Side-chain swaps in a nanobody against an ATP synthase subunit

The target is the beta-sandwich domain protein of the ATP synthase delta/epsilon subunit from Gleimia.

Target sequence: MKTANMLQVEVVTRKAQLWSGNATSVVVPAADGDLGILPKREPILAVLRAGTIRLDSESEGRLEFQVTGGFVSVDADFVTVVAEDGHML

Starting nanobody, numbered sequentially along the chain: DVQLVESGGGLVQPGGSLRLSCAASGDILSRFIVGWYRQAPGKQRELVATIAPNGLTAYADSVKGRFTISRDNAKNTVYLQMNSLRPEDTAVYYCNALELLERRGLLDYWGQGTLVTVSS

The two are predicted to dock like this:
């Protein structure tokens, strides 16, 4: 059971999980501009360009990741970023 | 264990169309994110189009408006309709099925690929 207004986030590459945890927001580099993700949004699937993922984590403050591309899937406050390659900044 | 078989590749003239198919063994594609990837000689593999279990689709900018991904759950098959083909679309096209897991670890499956050649 999650408290309201939290996203459950996984940021993964094909080789490794970069981060997993809860966040109040996530911003991803979607193909036509940065896409902000907040709790309780409708489902979305989007292709990512190379760029920076930013999130406001529950326990670790603001985190940033550089990725080379991939996609993001959002459903029921679960956010999965699947990147081809990347790293935490 | 999931097996993916791509088909529908071939030689086509610029401006032509092809329809690729990705058929899965078993009745499980309805739970996977399925994507079409392509790899041209000397280039890195890139995501072309993807479709989620809930039916949402997404496309790379290079193919928007020309390619359409679709799923037929009764046939356990995903399609890529490719229209207005260009020489830069020449590549081996791969189907990838990815299970979204709440736990750690990605589980995915790849087909062996089907060659699309757009001449001149």
């Amino acid at each position: 059971m999650k408290t309201a207004n939290m996203l459950q986030v996984e940021v993964v590459t094909r080789k490794a999980q970069l981060w997993s945890g809860n966040a109040t927001s996530v911003v991803v580099p979607a193909a036509d501009g940065d896409l902000g993700i907040l709790p309780k949004r409708e489902p979305i699937l989007a292709v990512l360009r190379a760029g920076t993922i930013r999130l406001d984590s529950e326990s670790e403050g603001r985190l940033e990741f550089q990725v080379t591309g991939g996609f993001v899937s959002v459903d029921a406050d679960f956010v999965t970023v699947v990147a081809e390659d990347g790293h935490m900044l | 264990d999931v097996q993916l078989v791509e088909s529908g590749g071939g030689l086509v003239q610029p401006g032509g169309s092809l329809r690729l198919s990705c058929a899965a063994s078993g009745d499980i594609l309805s739970r996977f994110i399925v994507g079409w990837y392509r790899q041209a000689p000397g280039k890195q593999r890139e995501l072309v189009a993807t479709i989620a279990p809930n039916g949402l689709t997404a496309y790379a900018d290079s193919v928007k408006g020309r390619f359409t991904i679709s799923r037929d759950n009764a046939k356990n098959t995903v399609y890529l309709q490719m229209n207005s083909l260009r020489p830069e679309d020449t590549a081996v096209y791969y189907c990838n099925a990815l299970e979204l897991l709440e736990r750690r670890g990605l589980l995915d499956y790849w087909g062996q690929g089907t060659l699309v050649t757009v001449s001149s």

Every structure and effect here comes from computational prediction, and none is measured.

1. What is your verdict on Ala58Gly in the binder's CDR2: a help, a hindrance, or neither? Prediction: a help. Ala58 rests against target Leu45 and Ala46, whereas glycine only grazes Leu45 and Val47. Binder Tyr37 gains a hydrogen bond to target Glu84, though binder Leu98 leaves target Val82. Removing the methyl group may let the surfaces settle together more comfortably. The swap is carried forward.

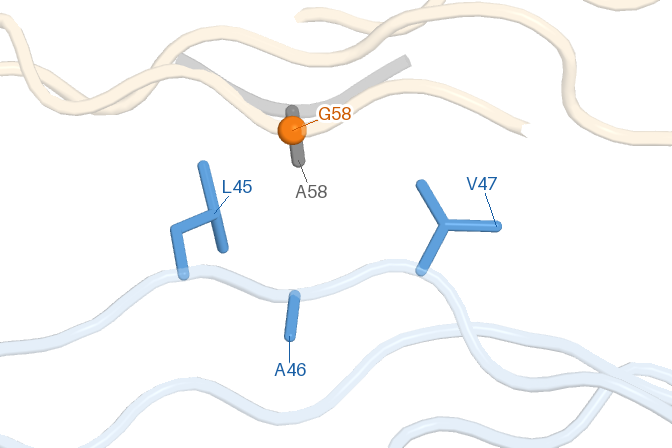
Ala58Gly beside target Leu45, Ala46 and Val47, with the old side chain gray, the new one orange and target residues blue. Only one of the repeated predictions is pictured each time, with dashes for its possible hydrogen bonds; the discussion ignores those that don't recur across predictions.

2. How do Gly58Leu in CDR2, with Leu106Tyr and Asp108Leu in CDR3, alter recognition of the target? Prediction: recognition worsens greatly. Leu58 and Tyr106 find new contacts, but the pose shifts, Leu108 cannot keep the aspartate's salt bridge to target Arg14, and binder Tyr37 loses its hydrogen bonds to target Arg14 and Glu84. Added greasy surface apparently cannot replace these polar links, though the three swaps cannot be judged separately.

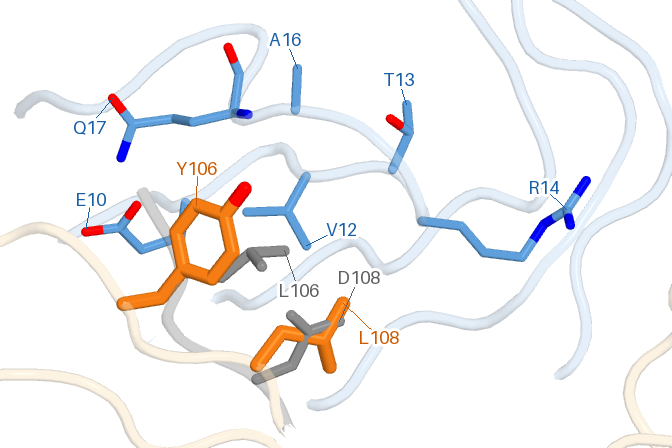
Leu106Tyr and Asp108Leu near target Val12, Arg14 and Gln17, with the old binder laid onto the new pose.

3. Imagine the best design so far with Arg104Gly and Leu106Val in CDR3. How would its affinity compare? Prediction: higher affinity. Arg104 has no stable partner, while glycine lightly meets target Glu10, and position 106 moves from target Val82 to Val12. The backbone of binder Gly105 now hydrogen-bonds to target Glu10, and binder Leu98 regains target Val82. A trimmer loop may lie closer to the target's strands. Both swaps stay.

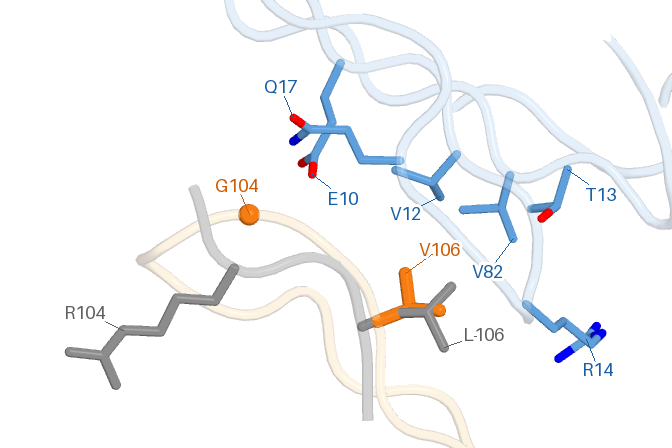
Arg104Gly and Leu106Val near target Glu10, Val12 and Val82.

4. Claim: the Gly58Ala variant and the best design so far bind about equally. True or false? Prediction: false; the variant binds far worse. The restored methyl group again meets target Leu45 and Ala46, but binder Lys64 loses its salt bridge to target Asp32, and binder Leu98 loses target Phe71. Even this small addition seems to hold the surfaces apart, so Gly58 remains.

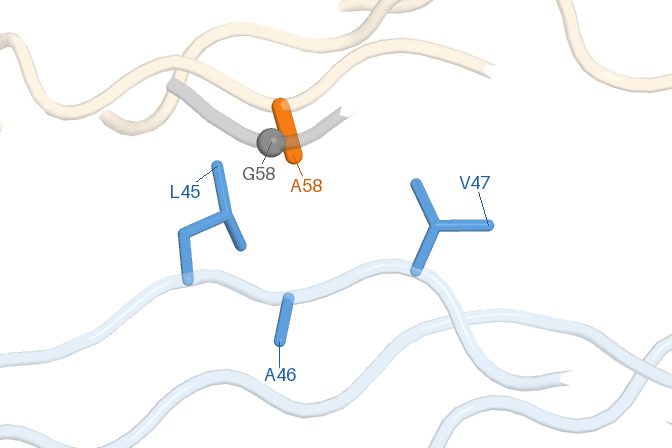
Gly58Ala beside target Leu45, Ala46 and Val47.

5. Briefly: Glu102Ser with Arg103Gly in CDR3, and binding? Prediction: no appreciable effect. Neither position engages the target consistently, before or after, which suggests these charges contribute little. Elsewhere, binder Asp61 gains target Ala31, while binder Val106 and Asp108 lose some packing. The pair is not adopted.

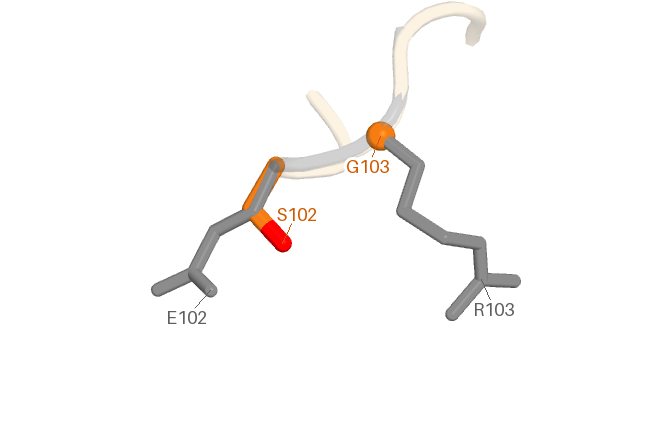
Glu102Ser and Arg103Gly, with no target residue close enough to draw.

6. Ile33Leu in CDR1 with Leu100Phe in CDR3: keep or toss? Prediction: toss; binding worsens sharply. Beforehand, Ile33 sits against target Phe71 and Leu100 against target Thr80. The variant cannot be placed reliably on the target, so there are no new contacts to read. Crowding is plausible, but either swap could be responsible.

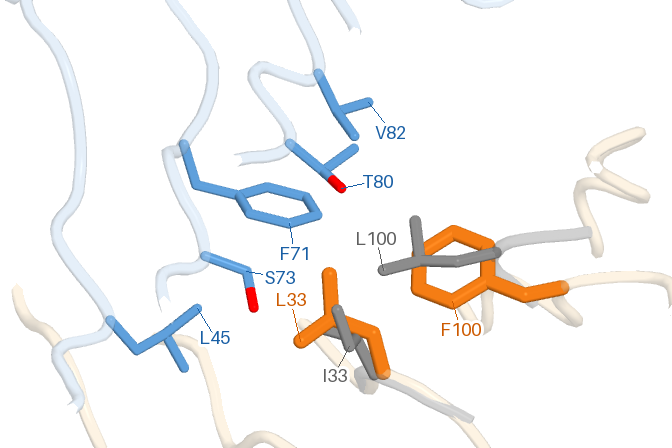
Ile33Leu and Leu100Phe near target Phe71, Thr80 and Val82, laid onto the earlier design's pose.

7. Is Leu100Asn a help, a hindrance, or neither? Prediction: a hindrance. Leucine covers target Thr80, while the polar asparagine only brushes Thr80 and Glu10. Hydrogen bonds from binder Asn96 to target Arg14 and from binder Gly105 to target Glu10 also disappear. The site seems to prefer a nonpolar side chain, so Leu100 is retained.

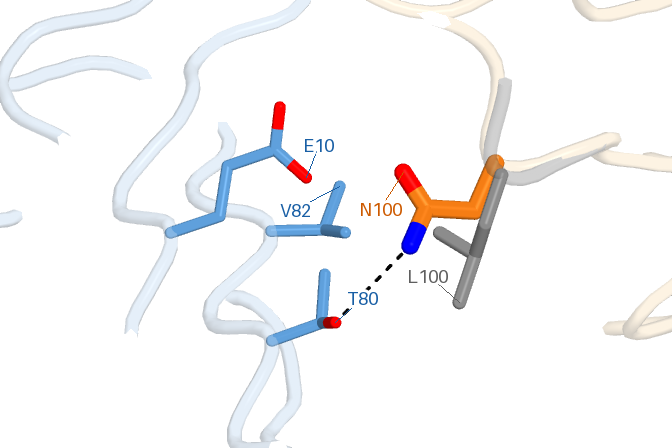
Leu100Asn near target Glu10, Thr80 and Val82.

8. How do Ile33Val, Leu100Val and Arg103Gly together change recognition? Prediction: recognition improves. Val33 preserves the contact with target Phe71, Val100 reaches target Val12 as well as Thr80, and Gly103 skims target Gln17, where arginine had no steady hold. Binder Val106 gains target Arg14, though the Gly105 hydrogen bond goes. Compact nonpolar side chains may fit these strands more snugly. All three swaps are carried forward, with the credit undivided.

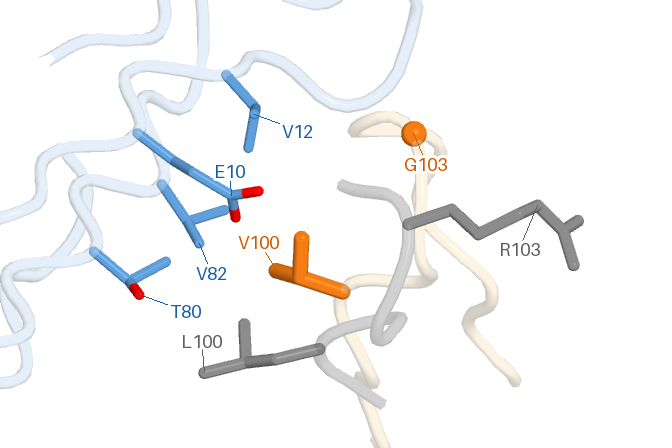
Leu100Val and Arg103Gly, with target Glu10, Val12, Thr80 and Val82.

9. Suppose Val100Phe is the only difference from the best design so far. How does affinity compare? Prediction: lower affinity. The ring spreads over target Phe71, Thr80 and Val82 but gives up Val12, and binder Leu98 moves from target Val82 to Phe71. Phenylalanine probably intrudes on its neighbor's space, so touching more residues need not mean fitting better. Val100 stays.

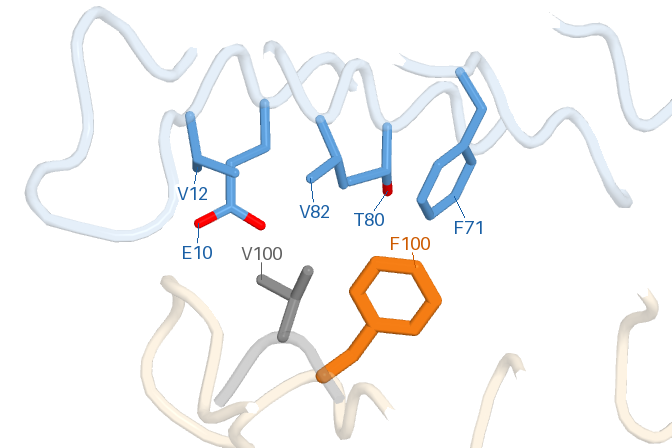
Val100Phe among target Val12, Phe71, Thr80 and Val82.

10. Claim: Ala52Val and Asn54Ser in CDR2, together with Val100Leu, leave predicted binding about the same. True or false? Prediction: false; the variant binds much worse. Val52 presses on target Leu45, which alanine only grazes, and Ser54 loses asparagine's faint contact with target Asp75. Leu100 trades target Val12 for Val82, and binder Leu98 again moves off Val82. Extra bulk at 52 or 100 may be the cost, but neither is isolated here.

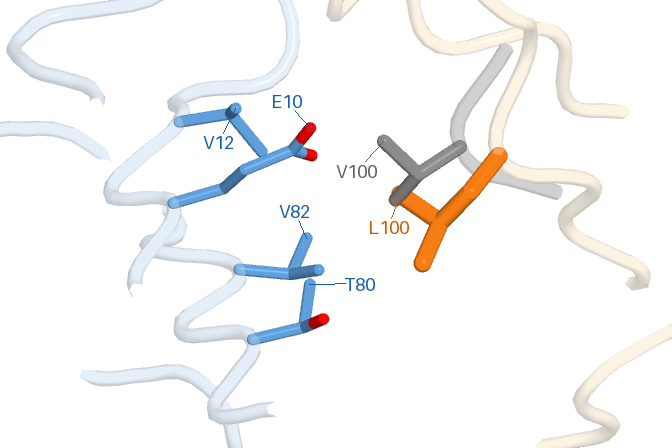
Val100Leu near target Val12, Thr80 and Val82.

11. What do Leu56Val in CDR2 and Gly104Val in CDR3 do to binding? Prediction: they impair it. Leu56 lies against target Pro43 and Ile44; valine keeps Pro43 but exchanges Ile44 for Leu45. Position 104 drifts from light contact with target Glu10, Val12 and Gln17 toward Lys15 and Ala16. Shorter reach at 56 or a stiffer loop at 104 could explain the loss.

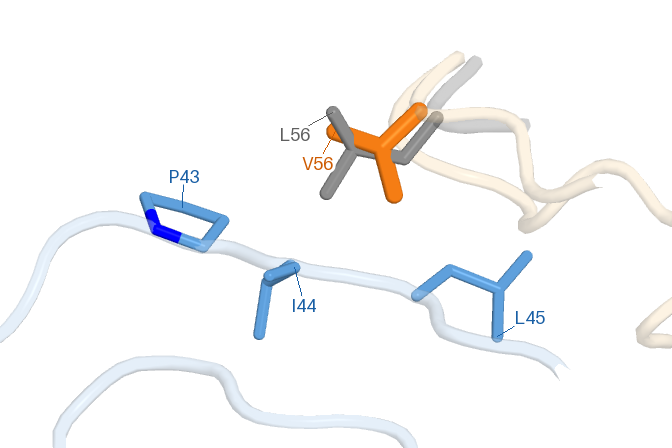
Leu56Val beside target Pro43, Ile44 and Leu45.

12. Leu56Ile, Val100Pro and Asp108Arg: keep or toss? Prediction: toss; binding is far weaker. No trustworthy arrangement of the complex emerges, so the reasons are conjecture. Arginine puts a positive charge where aspartate pairs with target Arg14, proline constrains the backbone facing target Val12 and Thr80, and isoleucine changes the shape offered to target Pro43 and Ile44.

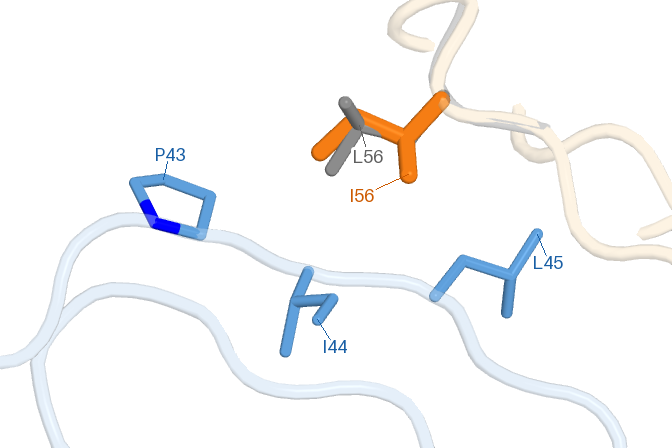
Leu56Ile near target Pro43, Ile44 and Leu45, laid onto the earlier design's pose.

13. Your verdict on Ala52Thr: help, hindrance, or neither? Prediction: a hindrance. Threonine makes fuller contact with target Leu45 than alanine does, and nothing else changes, so the contacts alone do not explain the loss. Like the valine tried here earlier, it branches close to the backbone and may be too bulky. Ala52 remains.

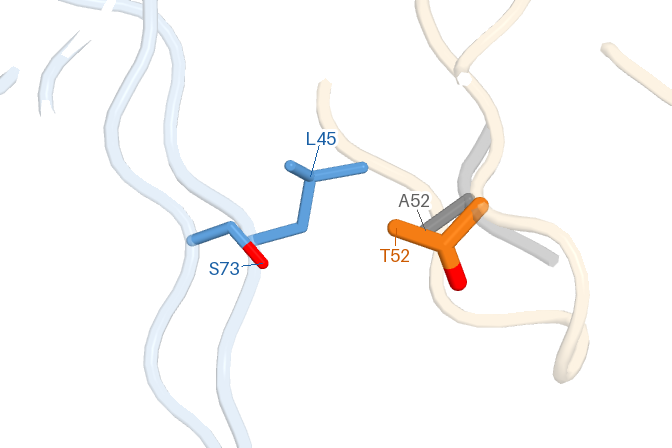
Ala52Thr near target Leu45 and Ser73.

14. How does Leu98Lys in CDR3 affect recognition? Prediction: recognition worsens greatly. Leucine nestles against target Val82, while lysine only skirts Phe71, Val82 and Glu84, forming no salt bridge. Binder Tyr37 and Trp110 both let go of target Arg14, and binder Val100 loses target Thr80. A charge on this greasy patch, near a positive arginine, probably unsettles the surrounding interface.

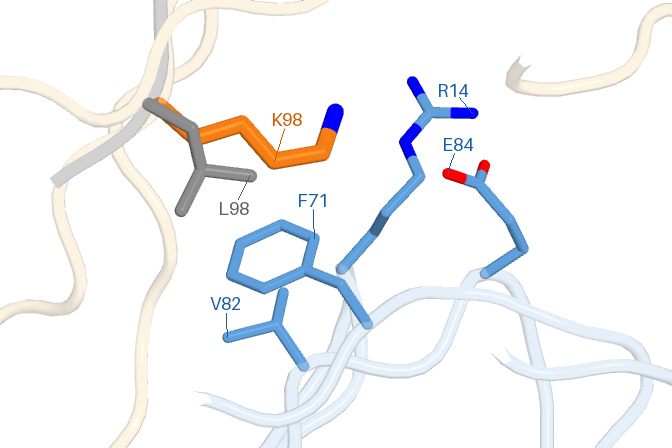
Leu98Lys among target Arg14, Phe71, Val82 and Glu84.

15. Picture the best design so far with Leu56Ile and Gly58Tyr. Where would its affinity stand? Prediction: far lower. The contacts of Leu56 with target Pro43 and Ile44, and of Gly58 with target Leu45 and Val47, give way to a complex too uncertain to interpret. Since even alanine is disfavored at 58, tyrosine is a likely obstacle, although isoleucine may contribute.

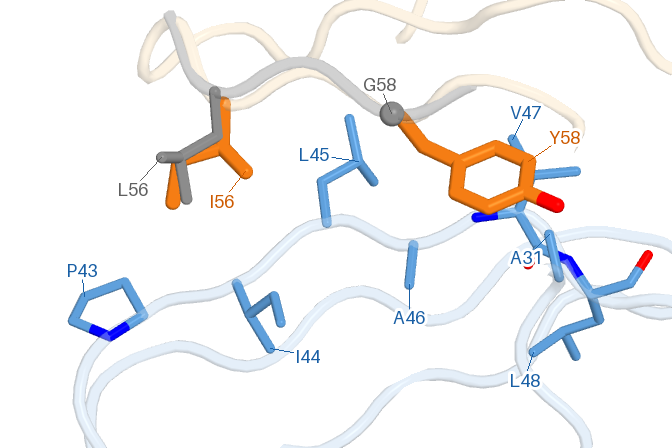
Leu56Ile and Gly58Tyr along target Pro43 to Leu48, laid onto the earlier design's pose.

16. Claim: a variant with Leu56Tyr, Gly103Leu and Gly104Leu matches the best design so far. True or false? Prediction: false; it binds worse. Tyr56 holds target Pro43 but loses Ile44. Neither new leucine keeps the glycines' light contacts around target Gln17, and binder Val100 loses target Val12. The added bulk finds no partner and may lift CDR3 away.

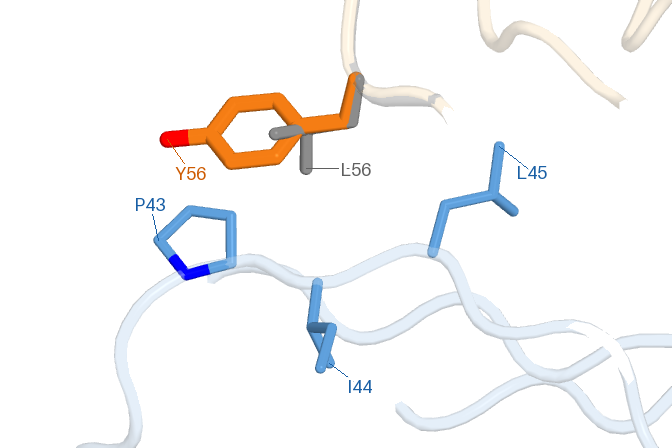
Leu56Tyr beside target Pro43, Ile44 and Leu45.

17. Briefly: Leu98Ile with Asp108Phe, and binding? Prediction: they impair it severely. Ile98 contacts target Phe71 instead of Val82, while Phe108 leans on target Arg14 and Val82 in place of the salt bridge. Binder Tyr37 and Val106 also lose Arg14. An aromatic ring seems a poor substitute for the paired charge, though the swap at 98 may share the blame.

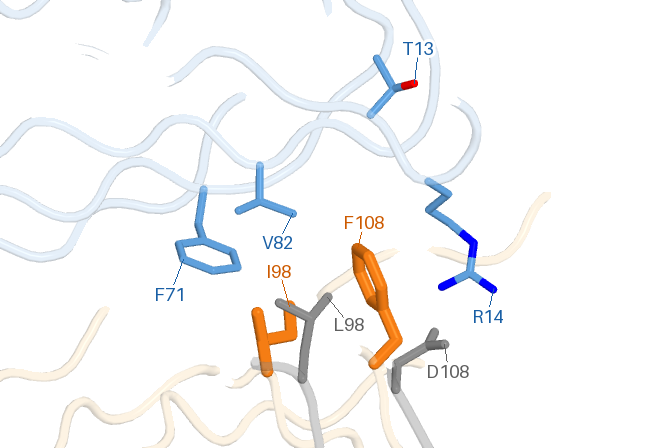
Leu98Ile and Asp108Phe near target Arg14, Phe71 and Val82.

18. Leu56Gly, Gly58Ala and Gly103Arg: keep or toss? Prediction: toss; binding falls steeply. Gly56 abandons target Pro43 and Ile44, Ala58 again meets target Leu45 and Ala46, and Arg103 merely brushes target Gln17. Binder Asp61 and Lys64 lose target Ala31 and Asp32. That salt bridge also breaks with Gly58Ala alone, suggesting the same crowding, perhaps compounded by the missing leucine.

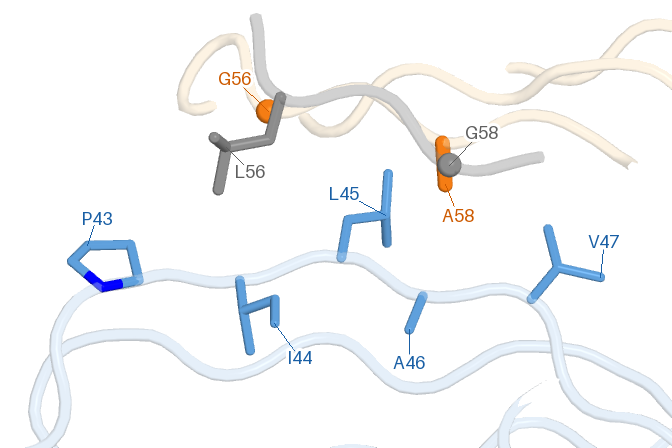
Leu56Gly and Gly58Ala along target Pro43 to Val47.

19. And Gly103Arg alone: help, hindrance, or neither? Prediction: neither, really. Both residues make only glancing contact with target Gln17, and the swap is not adopted. This suggests that the gain in variant 8 comes from Val33, Val100 or both.

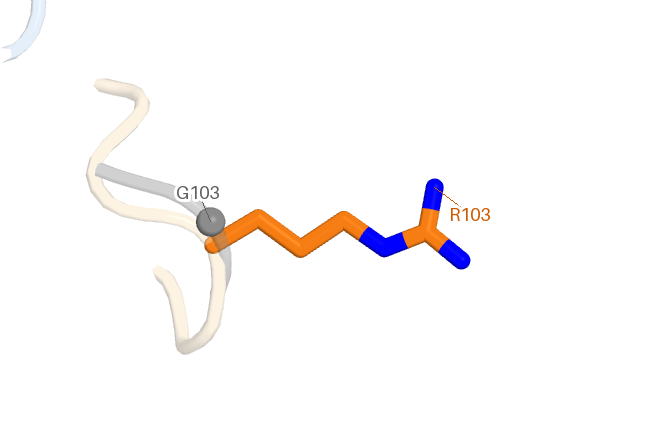
Gly103Arg, with no target residue near enough to be shown.

The best design overall is variant 8, which carries Ile33Val, Ala58Gly, Leu100Val, Arg103Gly, Arg104Gly and Leu106Val. It is predicted to bind far better than the start, with a confidently modelled interface.

Final sequence: DVQLVESGGGLVQPGGSLRLSCAASGDILSRFVVGWYRQAPGKQRELVATIAPNGLTGYADSVKGRFTISRDNAKNTVYLQMNSLRPEDTAVYYCNALEVLEGGGVLDYWGQGTLVTVSS

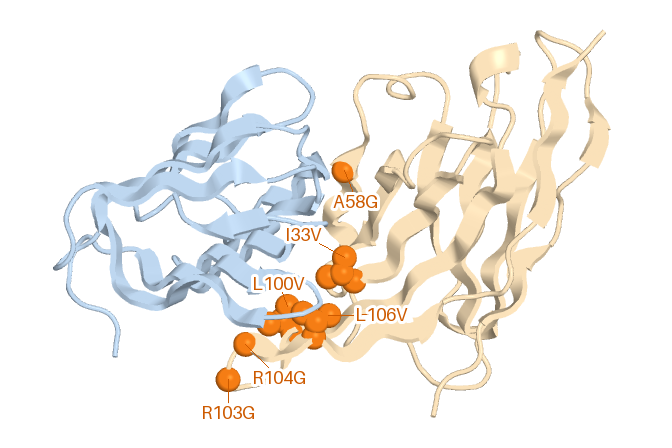
The final complex, target pale blue and binder pale orange, with side chains that differ from the start as orange spheres.

What does this target want from a binder? The predictions favor modest nonpolar side chains on its strands: binder Val33 and Leu47 on target Phe71, Thr50 on Leu45, Leu98 on Val82, and Val100 on Val12 and Thr80. Binder Leu56 covers target Pro43 and Ile44, and small residues suit the positions nearby, alanine at 52 and especially glycine at 58. Gly104 and Val106 are favored as a pair, while 103 accepts glycine or arginine.

Around this core, the predictions favor keeping the polar links. Target Arg14 takes a salt bridge from binder Asp108, a hydrogen bond from Tyr37, and packing from Val106 and Trp110. Binder Lys64 pairs with target Asp32, and binder Arg45 with target Glu84. They disfavor added bulk at 52 and 58, asparagine or phenylalanine at 100, lysine at 98 and, on the evidence of combined swaps only, replacing Leu56 or Asp108.